Scientist: A lone arginine sits among mostly acidic and hydrophobic residues at this site on our target, a bacterial transcriptional coactivator p15 (PC4) C-terminal domain-containing protein. The binder is an antibody Fv.

Target sequence: MERKELKFEVLNDLGTISESSKGWSKKLTRVIWNEDEPKYDIRAWDSELKKMGKGITLTEKELRELKKLIDKEIEFLDNEK

Starting design: VH: QVQLVQSGAEVKKPGASVKVSCKASGYTSTRYYINWMRQAPGQGLEWMGWIYPENGSTKYADKFQGRVTFTLDTSISTAYMELSRLRSDDTAVYYCARSEDKLSGFDYWGQGTLVTVSS VL: DVVMTQSPLSLPVTLGQPASISCRSSQSLQFLKRMNVLHWYLQKPGQSPQLLIYKASKRASGVPDRFSGSGSGTDFTLKISRVEAEDVGVYYCMQTRKIPPTFGQGTKLEIK

Computed backbone of the complex, before any changes:
């Protein structure tokens, strides 16, 4: 009986959003999951990009919509100052 | 326009080291891998490894592990390849090339740097 | 390492005639249902390699439509529908499915 492991490949590390005191980083990455097409991903990773925390996977369309929402909220925040 | 410009030809003696530069322009250089290849005279192409400028990570082909080092100067968008303990069969043209991700083809190449190792 | 084998290694062609180059891999290059991680390059005399075809069948930017790629798994073909003088050089296939990326031996295309 064969067991199928979760397969992923980090294609790109697109940058670090924040670091924790334990060396884990919240990152934006581009990842292939189980040989599906590449998607964007926001989650915590260890320093070697081998262990993952919980997170969310986004299509390019979802990433673009998220940007619009983030820009709107940041504009609100900037205006509160 | 995307461009990768390499440093000039070098002549070295066995046992020396060589450092080849690859300056990137015309694109967001930290978004792309820089791959290093070599081509001995009259021979085919051989991959040596990559460096990823966004986080500085590297991968070296096993054949070169321990002799090759990739470094960056991100302030001038330049990658470097240093090969140590040179021997005559290291004589080759060395190329840098970019790729969007680990599975992508190499869409832009530097002009090549001839390194000659002779006693 | 994945071994890439090209044939023929020398390809003399009459101008205006078609040309076909074969590339065979020692392991499957398929990653997704339709992704075959195999690329083709042309190295013109005295120049660096230039990308022609990526992921088996997609033409790189600026590459004429007389170049086409096909194949899957372990068997791949580059075709030139009508060879022009500027097509002279050495053609390489390359896989990036497995580390290390590996190249075929090259196919030298020349006008006879």
């Amino acid at each position: 009986m064969e067991r199928k492991e979760l397969k992923f490949e980090v294609l790109n590390d697109l940058g670090t959003i924040s670091e924790s005191s334990k060396g884990w980083s919240k990152k934006l990455t581009r990842v292939i999951w189980n040989e599906d097409e590449p998607k964007y991903d926001i989650r915590a990773w260890d320093s070697e990009l081998k262990k993952m925390g919980k997170g969310i996977t986004l299509t390019e369309k979802e990433l673009r919509e998220l940007k619009k929402l983030i820009d709107k909220e940041i504009e609100f925040l900037d205006n509160e100052k | 326009q995307v461009q990768l410009v390499q440093s000039g030809a070098e002549v070295k003696k066995p046992g020396a080291s060589v450092k080849v530069s690859c300056k990137a322009s015309g694109y967001t250089s930290t978004r792309y891998y820089i791959n290093w290849m070599r081509q001995a005279p009259g021979q085919g192409l051989e991959w040596m490894g990559w460096i990823y400028p966004e986080n500085g990570s590297t991968k070296y082909a096993d054949k070169f592990q321990g002799r090759v080092t990739f470094t960056l100067d991100t302030s001038i968008s330049t990658a470097y390849m240093e090969l140590s303990r040179l021997r005559s069969d290291d004589t080759a043209v060395y190329y840098c090339a970019r790729s969007e991700d680990k599975l992508s083809g190499f869409d832009y190449w530097g002009q090549g740097t001839l390194v000659t190792v002779s006693s | 390492d994945v071994v890439m084998t090209q044939s023929p290694l020398s390809l003399p062609v009459t101008l205006g005639q078609p040309a076909s180059i074969s590339c065979r891999s020692s392991q499957s290059l398929q990653f997704l249902k339709r992704m075959n991680v195999l690329h083709w390059y042309l190295q013109k005399p005295g120049q660096s390699p230039q990308l022609l075809i990526y992921k088996a069948s997609k033409r790189a930017s600026g590459v004429p439509d007389r170049f086409s790629g096909s194949g899957s798994g372990t068997d791949f073909t580059l075709k030139i529908s009508r060879v022009e003088a500027e097509d002279v050089g050495v053609y390489y296939c390359m896989q990036t499915r497995k580390i290390p990326p590996t190249f075929g031996q090259g196919t030298k295309l020349e006008i006879k």

Colleague: That arginine is Arg30. Target residues take no prefix, while H: and L: mark the antibody's heavy and light chains, each numbered sequentially. Every structure and effect on binding here is a computed estimate, plausible perhaps, but not a measurement. Each variant is compared with the template, the best design so far.

Scientist: What happens with H:Asp101 to Asn plus L:Leu32 to His?

Colleague: H:Asp101, in CDR-H3, rests against Leu11 and forms a salt bridge with Arg30; L:Leu32, in CDR-L1, only grazes Glu35. The variant ranks worse and cannot be placed reliably. Losing the charge pair may matter, though either mutation could be responsible.

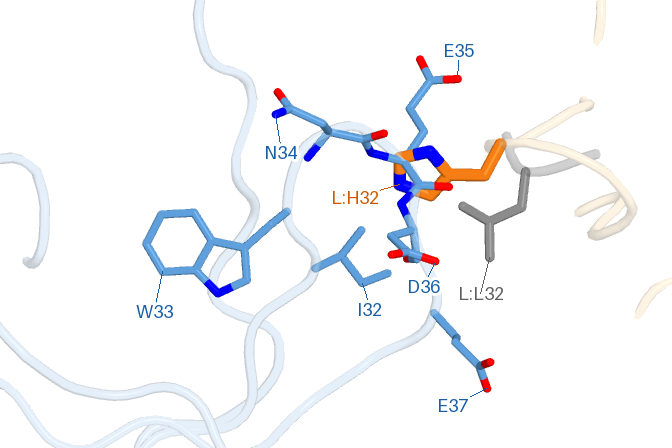
L:Leu32 to His, overlaid on the template's pose near Ile32, Glu35 and Asp36, with the old side chain gray, the new one orange and target residues blue. The close-ups each come from a single predicted structure, whose polar contacts are dashed; the discussion ignores those that don't recur across predictions.

Scientist: And H:Arg31 to Leu with H:Glu54 to Asn?

Colleague: H:Arg31 in CDR-H1 and H:Glu54 in CDR-H2 both lie against Leu14, with the former close to the like charge of Arg30. Predicted binding is far weaker, and no dependable pose emerges. Disturbing the cover over Leu14 may outweigh any relief from repulsion.

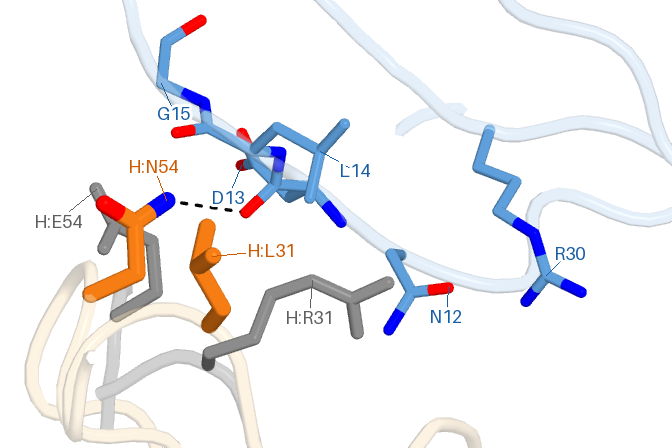
H:Arg31 to Leu and H:Glu54 to Asn, with Asp13, Leu14 and Arg30.

Scientist: How about H:Glu100 to Asn with L:Leu32 to Gly?

Colleague: H:Glu100 hydrogen-bonds to Asn12 through its backbone, and L:Leu32 has that faint contact with Glu35. This variant ranks better and becomes the template. Both contacts persist, and H:Glu54 now leans on Asp13. Shedding a negative charge near an acidic surface might help, but the contacts don't single out either mutation.

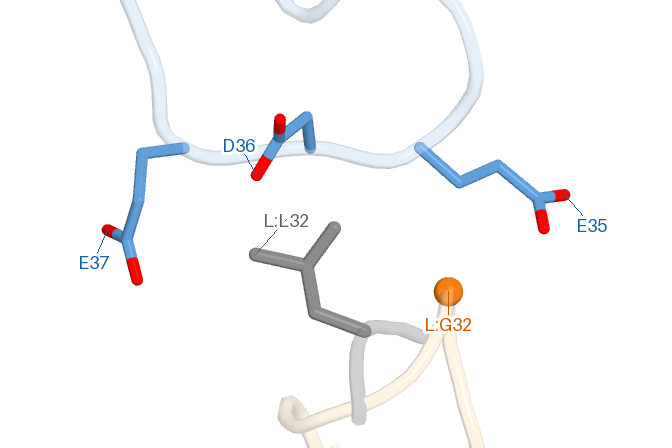
L:Leu32 to Gly, beside Glu35, Asp36 and Glu37.

Scientist: What about H:Tyr52 to Leu with H:Asp101 to Phe?

Colleague: H:Tyr52, in CDR-H2, lies across Asn12 and Asp13 and hydrogen-bonds to the Asp13 backbone; H:Asp101 meets Leu11 and Arg30. The pair ranks far worse, with its placement uncertain. Neither hydrophobic replacement can supply the original polar interaction, which is a likely cause.

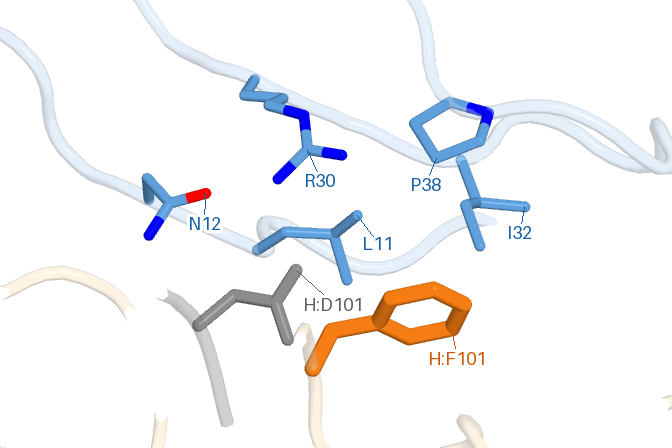
H:Asp101 to Phe, near Leu11, Arg30 and Ile32.

Scientist: Suppose we take H:Tyr52 to Val and H:Asn100 to Glu?

Colleague: That removes the same ring from Asn12 and Asp13 and restores the starting residue where the backbone bonds to Asn12. The variant is predicted to bind far more weakly. It has no trustworthy pose, but valine is probably too short to replace tyrosine, and the returning charge may add to the cost.

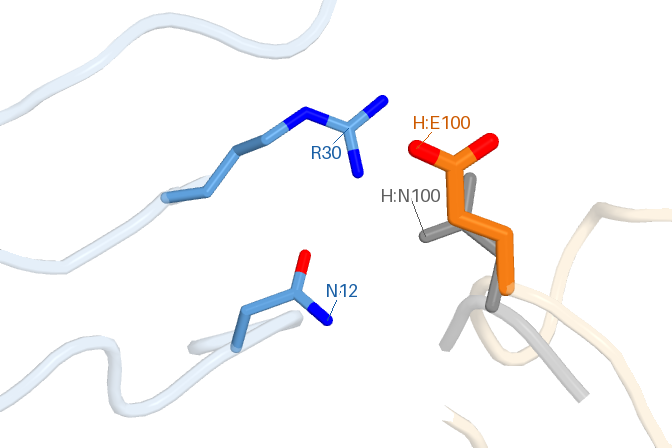
H:Asn100 to Glu, with Asn12 and Arg30.

Scientist: And H:Tyr52 to Phe alone?

Colleague: The ring over Asn12 and Asp13 loses only its hydroxyl. This ranks worse. Phenylalanine still touches Asp13, but the hydrogen bond and Asn12 contact disappear. Elsewhere, H:Lys102 loses its salt bridge to Glu9 and the light chain's contacts rearrange. The hydroxyl seems to help hold the antibody in position along the strand.

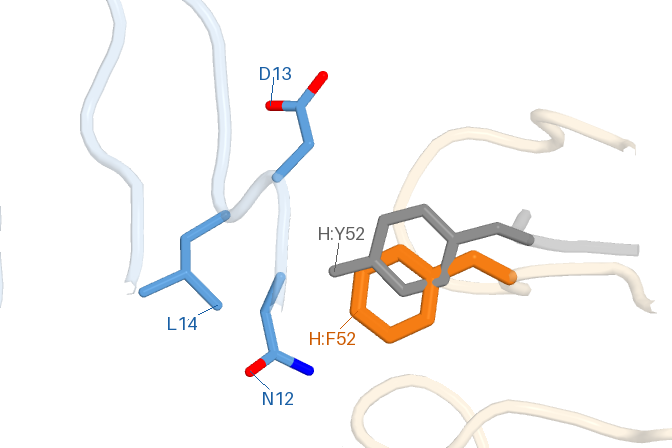
H:Tyr52 to Phe, beside Asn12, Asp13 and Leu14.

Scientist: What does L:Gly32 to Pro do?

Colleague: The glycine hardly reaches Glu35. With proline, the design is predicted to bind far more tightly, so it becomes the template. The ring nestles against Ile32, Glu35 and Asp36. Neighbouring L:Lys33 gains a backbone-to-backbone hydrogen bond with Glu35, and the H:Arg31 backbone gains one to Asn12. Proline probably both adds contact surface and stiffens CDR-L1 in a shape that suits the target's loop.

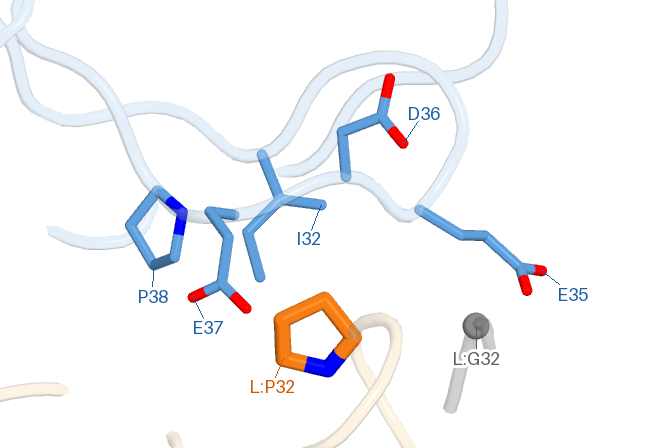
L:Gly32 to Pro, with Ile32, Glu35 and Asp36.

Scientist: How does H:Leu103 to Asp with L:Phe31 to Ser fare?

Colleague: H:Leu103 covers Leu11, and L:Phe31 sits against Ile32 and Glu35. The result ranks far worse and gives no convincing pose. Small polar side chains presumably cover Leu11 and Ile32 poorly, although the two mutations' effects can't be separated.

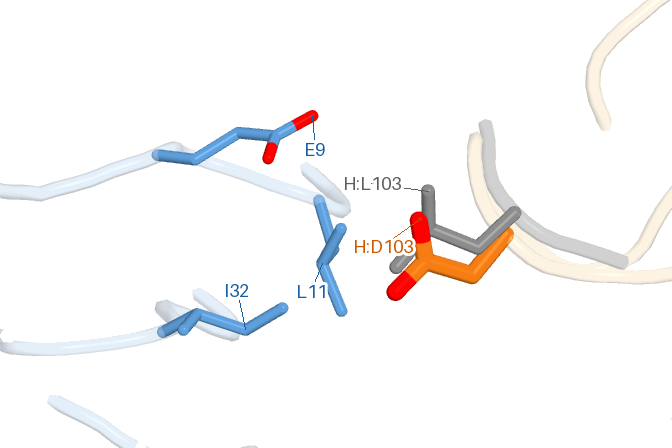
H:Leu103 to Asp, near Glu9, Leu11 and Ile32.

Scientist: What about H:Asp101 to Met?

Colleague: The aspartate touches Leu11 while pairing with Arg30. Modelled binding is far weaker. Methionine keeps the Leu11 contact, and H:Lys102 joins it there, but the salt bridge goes, along with the bond from H:Arg31 to Asn12 and the contact of H:Glu54 with Asp13. Hydrophobic contact apparently cannot replace the charge pair.

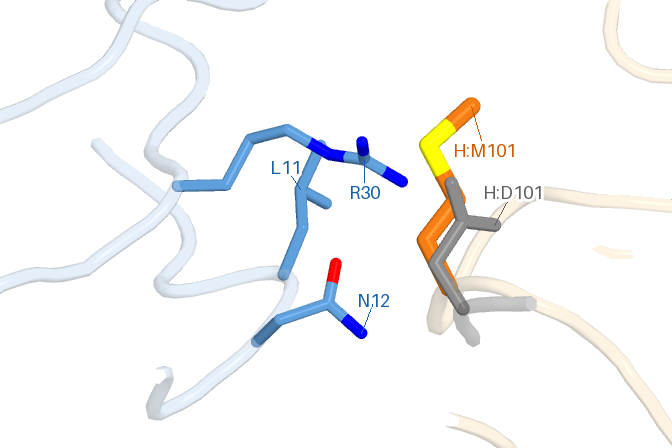
H:Asp101 to Met, with Leu11, Asn12 and Arg30.

Scientist: And H:Asp101 to Arg?

Colleague: This reverses the charge that sits by Leu11 and pairs with Arg30. It ranks far worse, and the complex is left uncertain. A long positive side chain would plausibly repel Arg30.

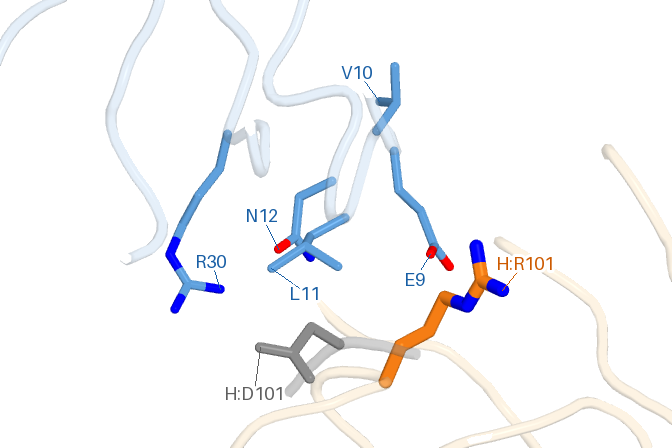
H:Asp101 to Arg, overlaid on the template's pose near Glu9, Leu11 and Arg30.

Scientist: What comes of H:Glu54 to Asp?

Colleague: In the template, the glutamate stretches along Asp13, Leu14 and Gly15, despite sharing a negative charge with Asp13. The variant is expected to bind far more weakly. Aspartate loses that packing yet stays near Asp13, so it seems to pay for the repulsion with nothing in return.

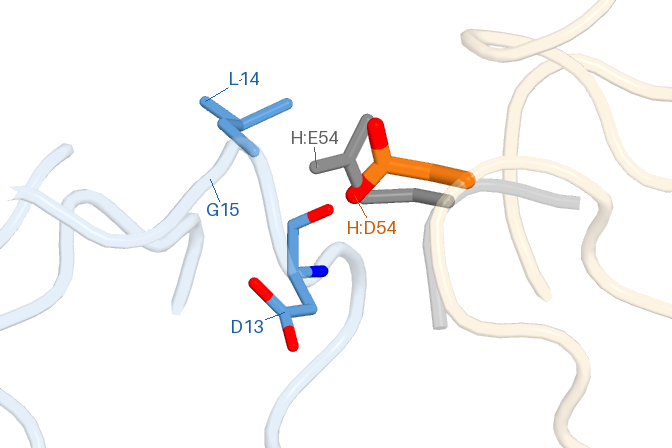
H:Glu54 to Asp, beside Asp13, Leu14 and Gly15.

Scientist: And H:Glu54 to Asn?

Colleague: The side chain along Asp13 to Gly15 becomes shorter and neutral. It ranks worse. Asparagine hydrogen-bonds to the backbone of Asp13 and Leu14, but the packing is gone, as is the bond from H:Arg31 to Asn12. Neutrality and the new bonds may explain why it costs less than aspartate.

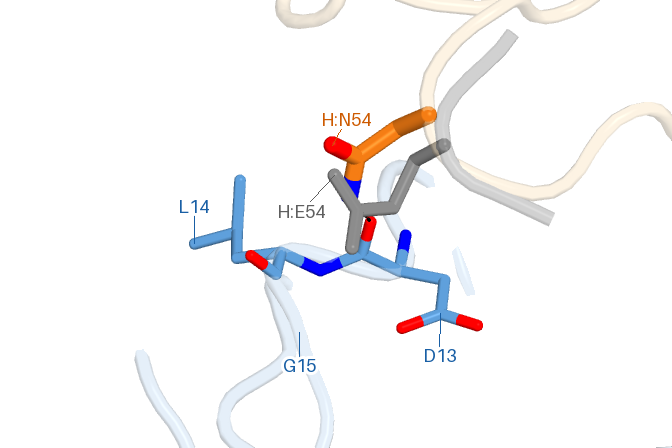
H:Glu54 to Asn, beside Asp13, Leu14 and Gly15.

Scientist: How about H:Asp101 to Asn with L:Arg34 to Lys?

Colleague: H:Asp101 engages Leu11 and Arg30, whereas L:Arg34 has no lasting contact with the target. Together they rank far worse. Asparagine stays on Leu11 without the salt bridge, lysine finds no stable partner, and H:Glu54 slips off Gly15. I suspect the heavy-chain mutation, but this pair cannot establish that.

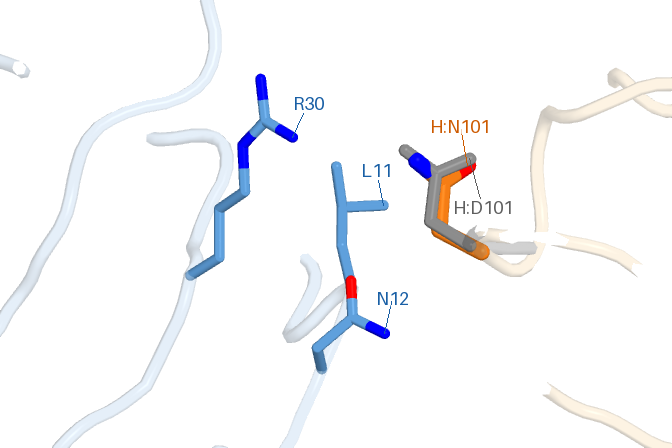
H:Asp101 to Asn in the paired variant, with Leu11, Asn12 and Arg30.

Scientist: Then what does H:Asp101 to Asn do by itself?

Colleague: It keeps nearly the same shape against Leu11 and removes the charge facing Arg30. Predicted binding is again far weaker. The Leu11 contact survives and only the salt bridge is lost, so this mutation suffices without the lysine. It is the clearest sign that the negative charge matters.

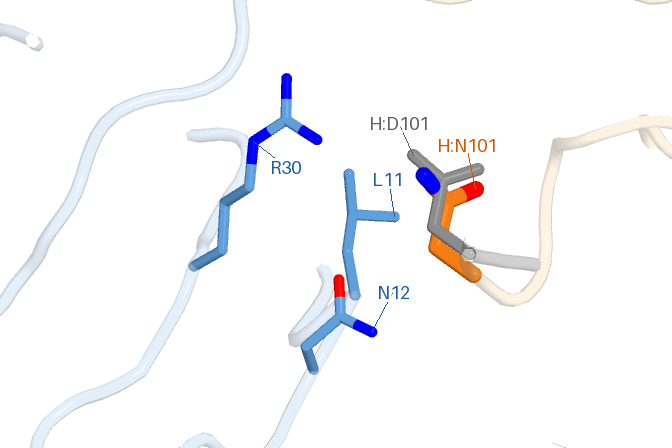
H:Asp101 to Asn alone, with Leu11, Asn12 and Arg30.

Scientist: What about H:Glu54 to Arg?

Colleague: A positive side chain replaces the negative one lying along Asp13, Leu14 and Gly15. The variant ranks worse. Arginine touches Asp13 and Leu14 and bonds to their backbone, but forms no salt bridge and misses Gly15. H:Arg31 also loses its bond to Asn12. Fit along the strand appears to count for more than charge here.

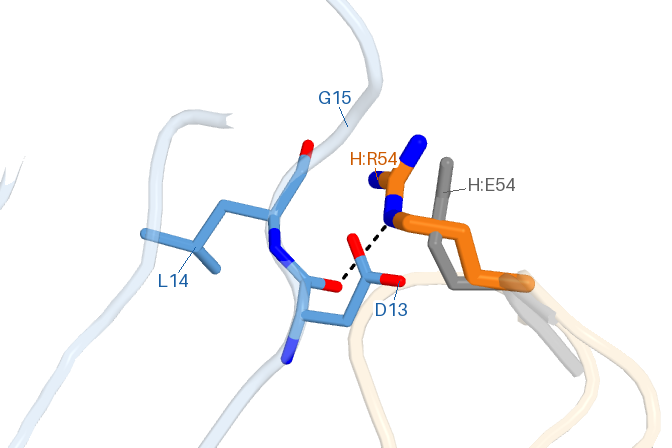
H:Glu54 to Arg, near Asp13, Leu14 and Gly15.

Scientist: And H:Arg31 to Leu alone?

Colleague: This arginine rests on Leu14, close to Arg30, and its backbone bonds to Asn12. Leucine is predicted to make binding far weaker. With no reliable pose, the contacts don't explain why; perhaps arginine's long, flexible chain covers Leu14 in a way that branched leucine cannot.

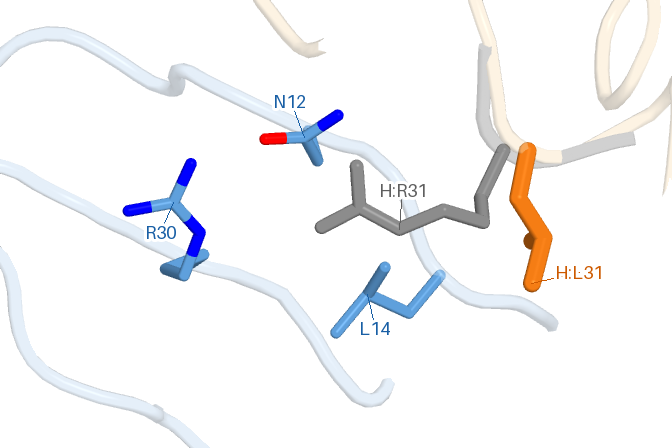
H:Arg31 to Leu, with Asn12, Leu14 and Arg30.

Scientist: What happens with H:Tyr33 to Ala?

Colleague: H:Tyr33, in CDR-H1, hydrogen-bonds to the Leu11 backbone. The variant ranks far worse. Alanine makes no consistent contact, H:Tyr52 lets go of Asp13, and H:Arg31 loses its bond to Asn12, although H:Lys102 settles onto Leu11. The tyrosine probably anchors the strand for its neighbours as well.

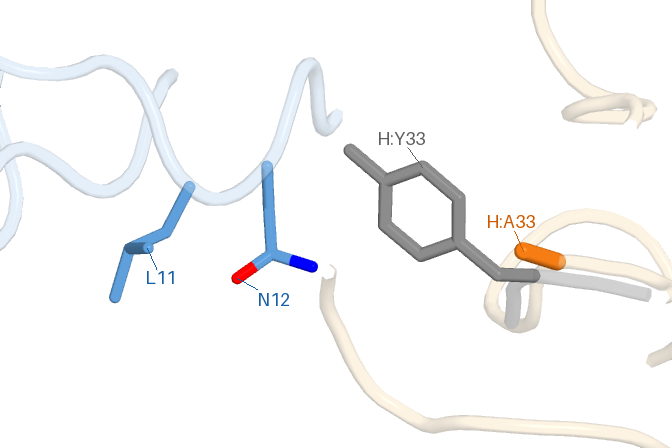
H:Tyr33 to Ala, near Leu11 and Asn12.

Scientist: Which design comes out best overall?

Colleague: The template carrying H:Glu100 to Asn and L:Leu32 to Pro, the latter by way of glycine. It ranks far better than the start, and its interface, which includes a salt bridge from L:Lys33 to Asp36, is predicted with confidence.

Final design: VH: QVQLVQSGAEVKKPGASVKVSCKASGYTSTRYYINWMRQAPGQGLEWMGWIYPENGSTKYADKFQGRVTFTLDTSISTAYMELSRLRSDDTAVYYCARSNDKLSGFDYWGQGTLVTVSS VL: DVVMTQSPLSLPVTLGQPASISCRSSQSLQFPKRMNVLHWYLQKPGQSPQLLIYKASKRASGVPDRFSGSGSGTDFTLKISRVEAEDVGVYYCMQTRKIPPTFGQGTKLEIK

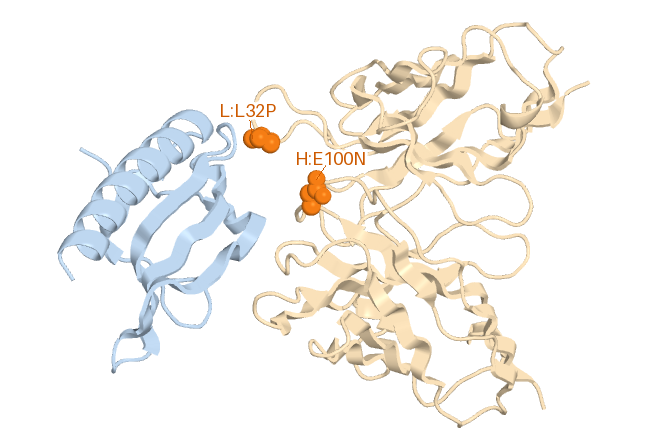
The whole final complex, with the target pale blue, the binder pale orange, and H:Asn100 and L:Pro32 side chains as orange spheres.

Scientist: So what does this target want from a binder?

Colleague: The predictions favor a negative charge facing Arg30, supplied by H:Asp101, and tyrosines whose hydroxyls reach the strand's backbone, H:Tyr33 at Leu11 and H:Tyr52 at Asp13. They favor the long side chains of H:Arg31 and H:Glu54 over Leu14, even with like charges nearby, and a rigid L:Pro32 against Ile32 and the acidic loop. Hydrophobic cover from H:Leu103 and L:Phe31, and a neutral H:Asn100, also look useful, though that evidence comes only from paired mutations.

They argue against neutralizing or reversing H:Asp101, stripping the tyrosines of their hydrogen bonds, and shortening the side chains over Leu14. Replacing a residue merely because it sits near a like charge also ranks worse here, probably because its fit is worth more than the repulsion costs.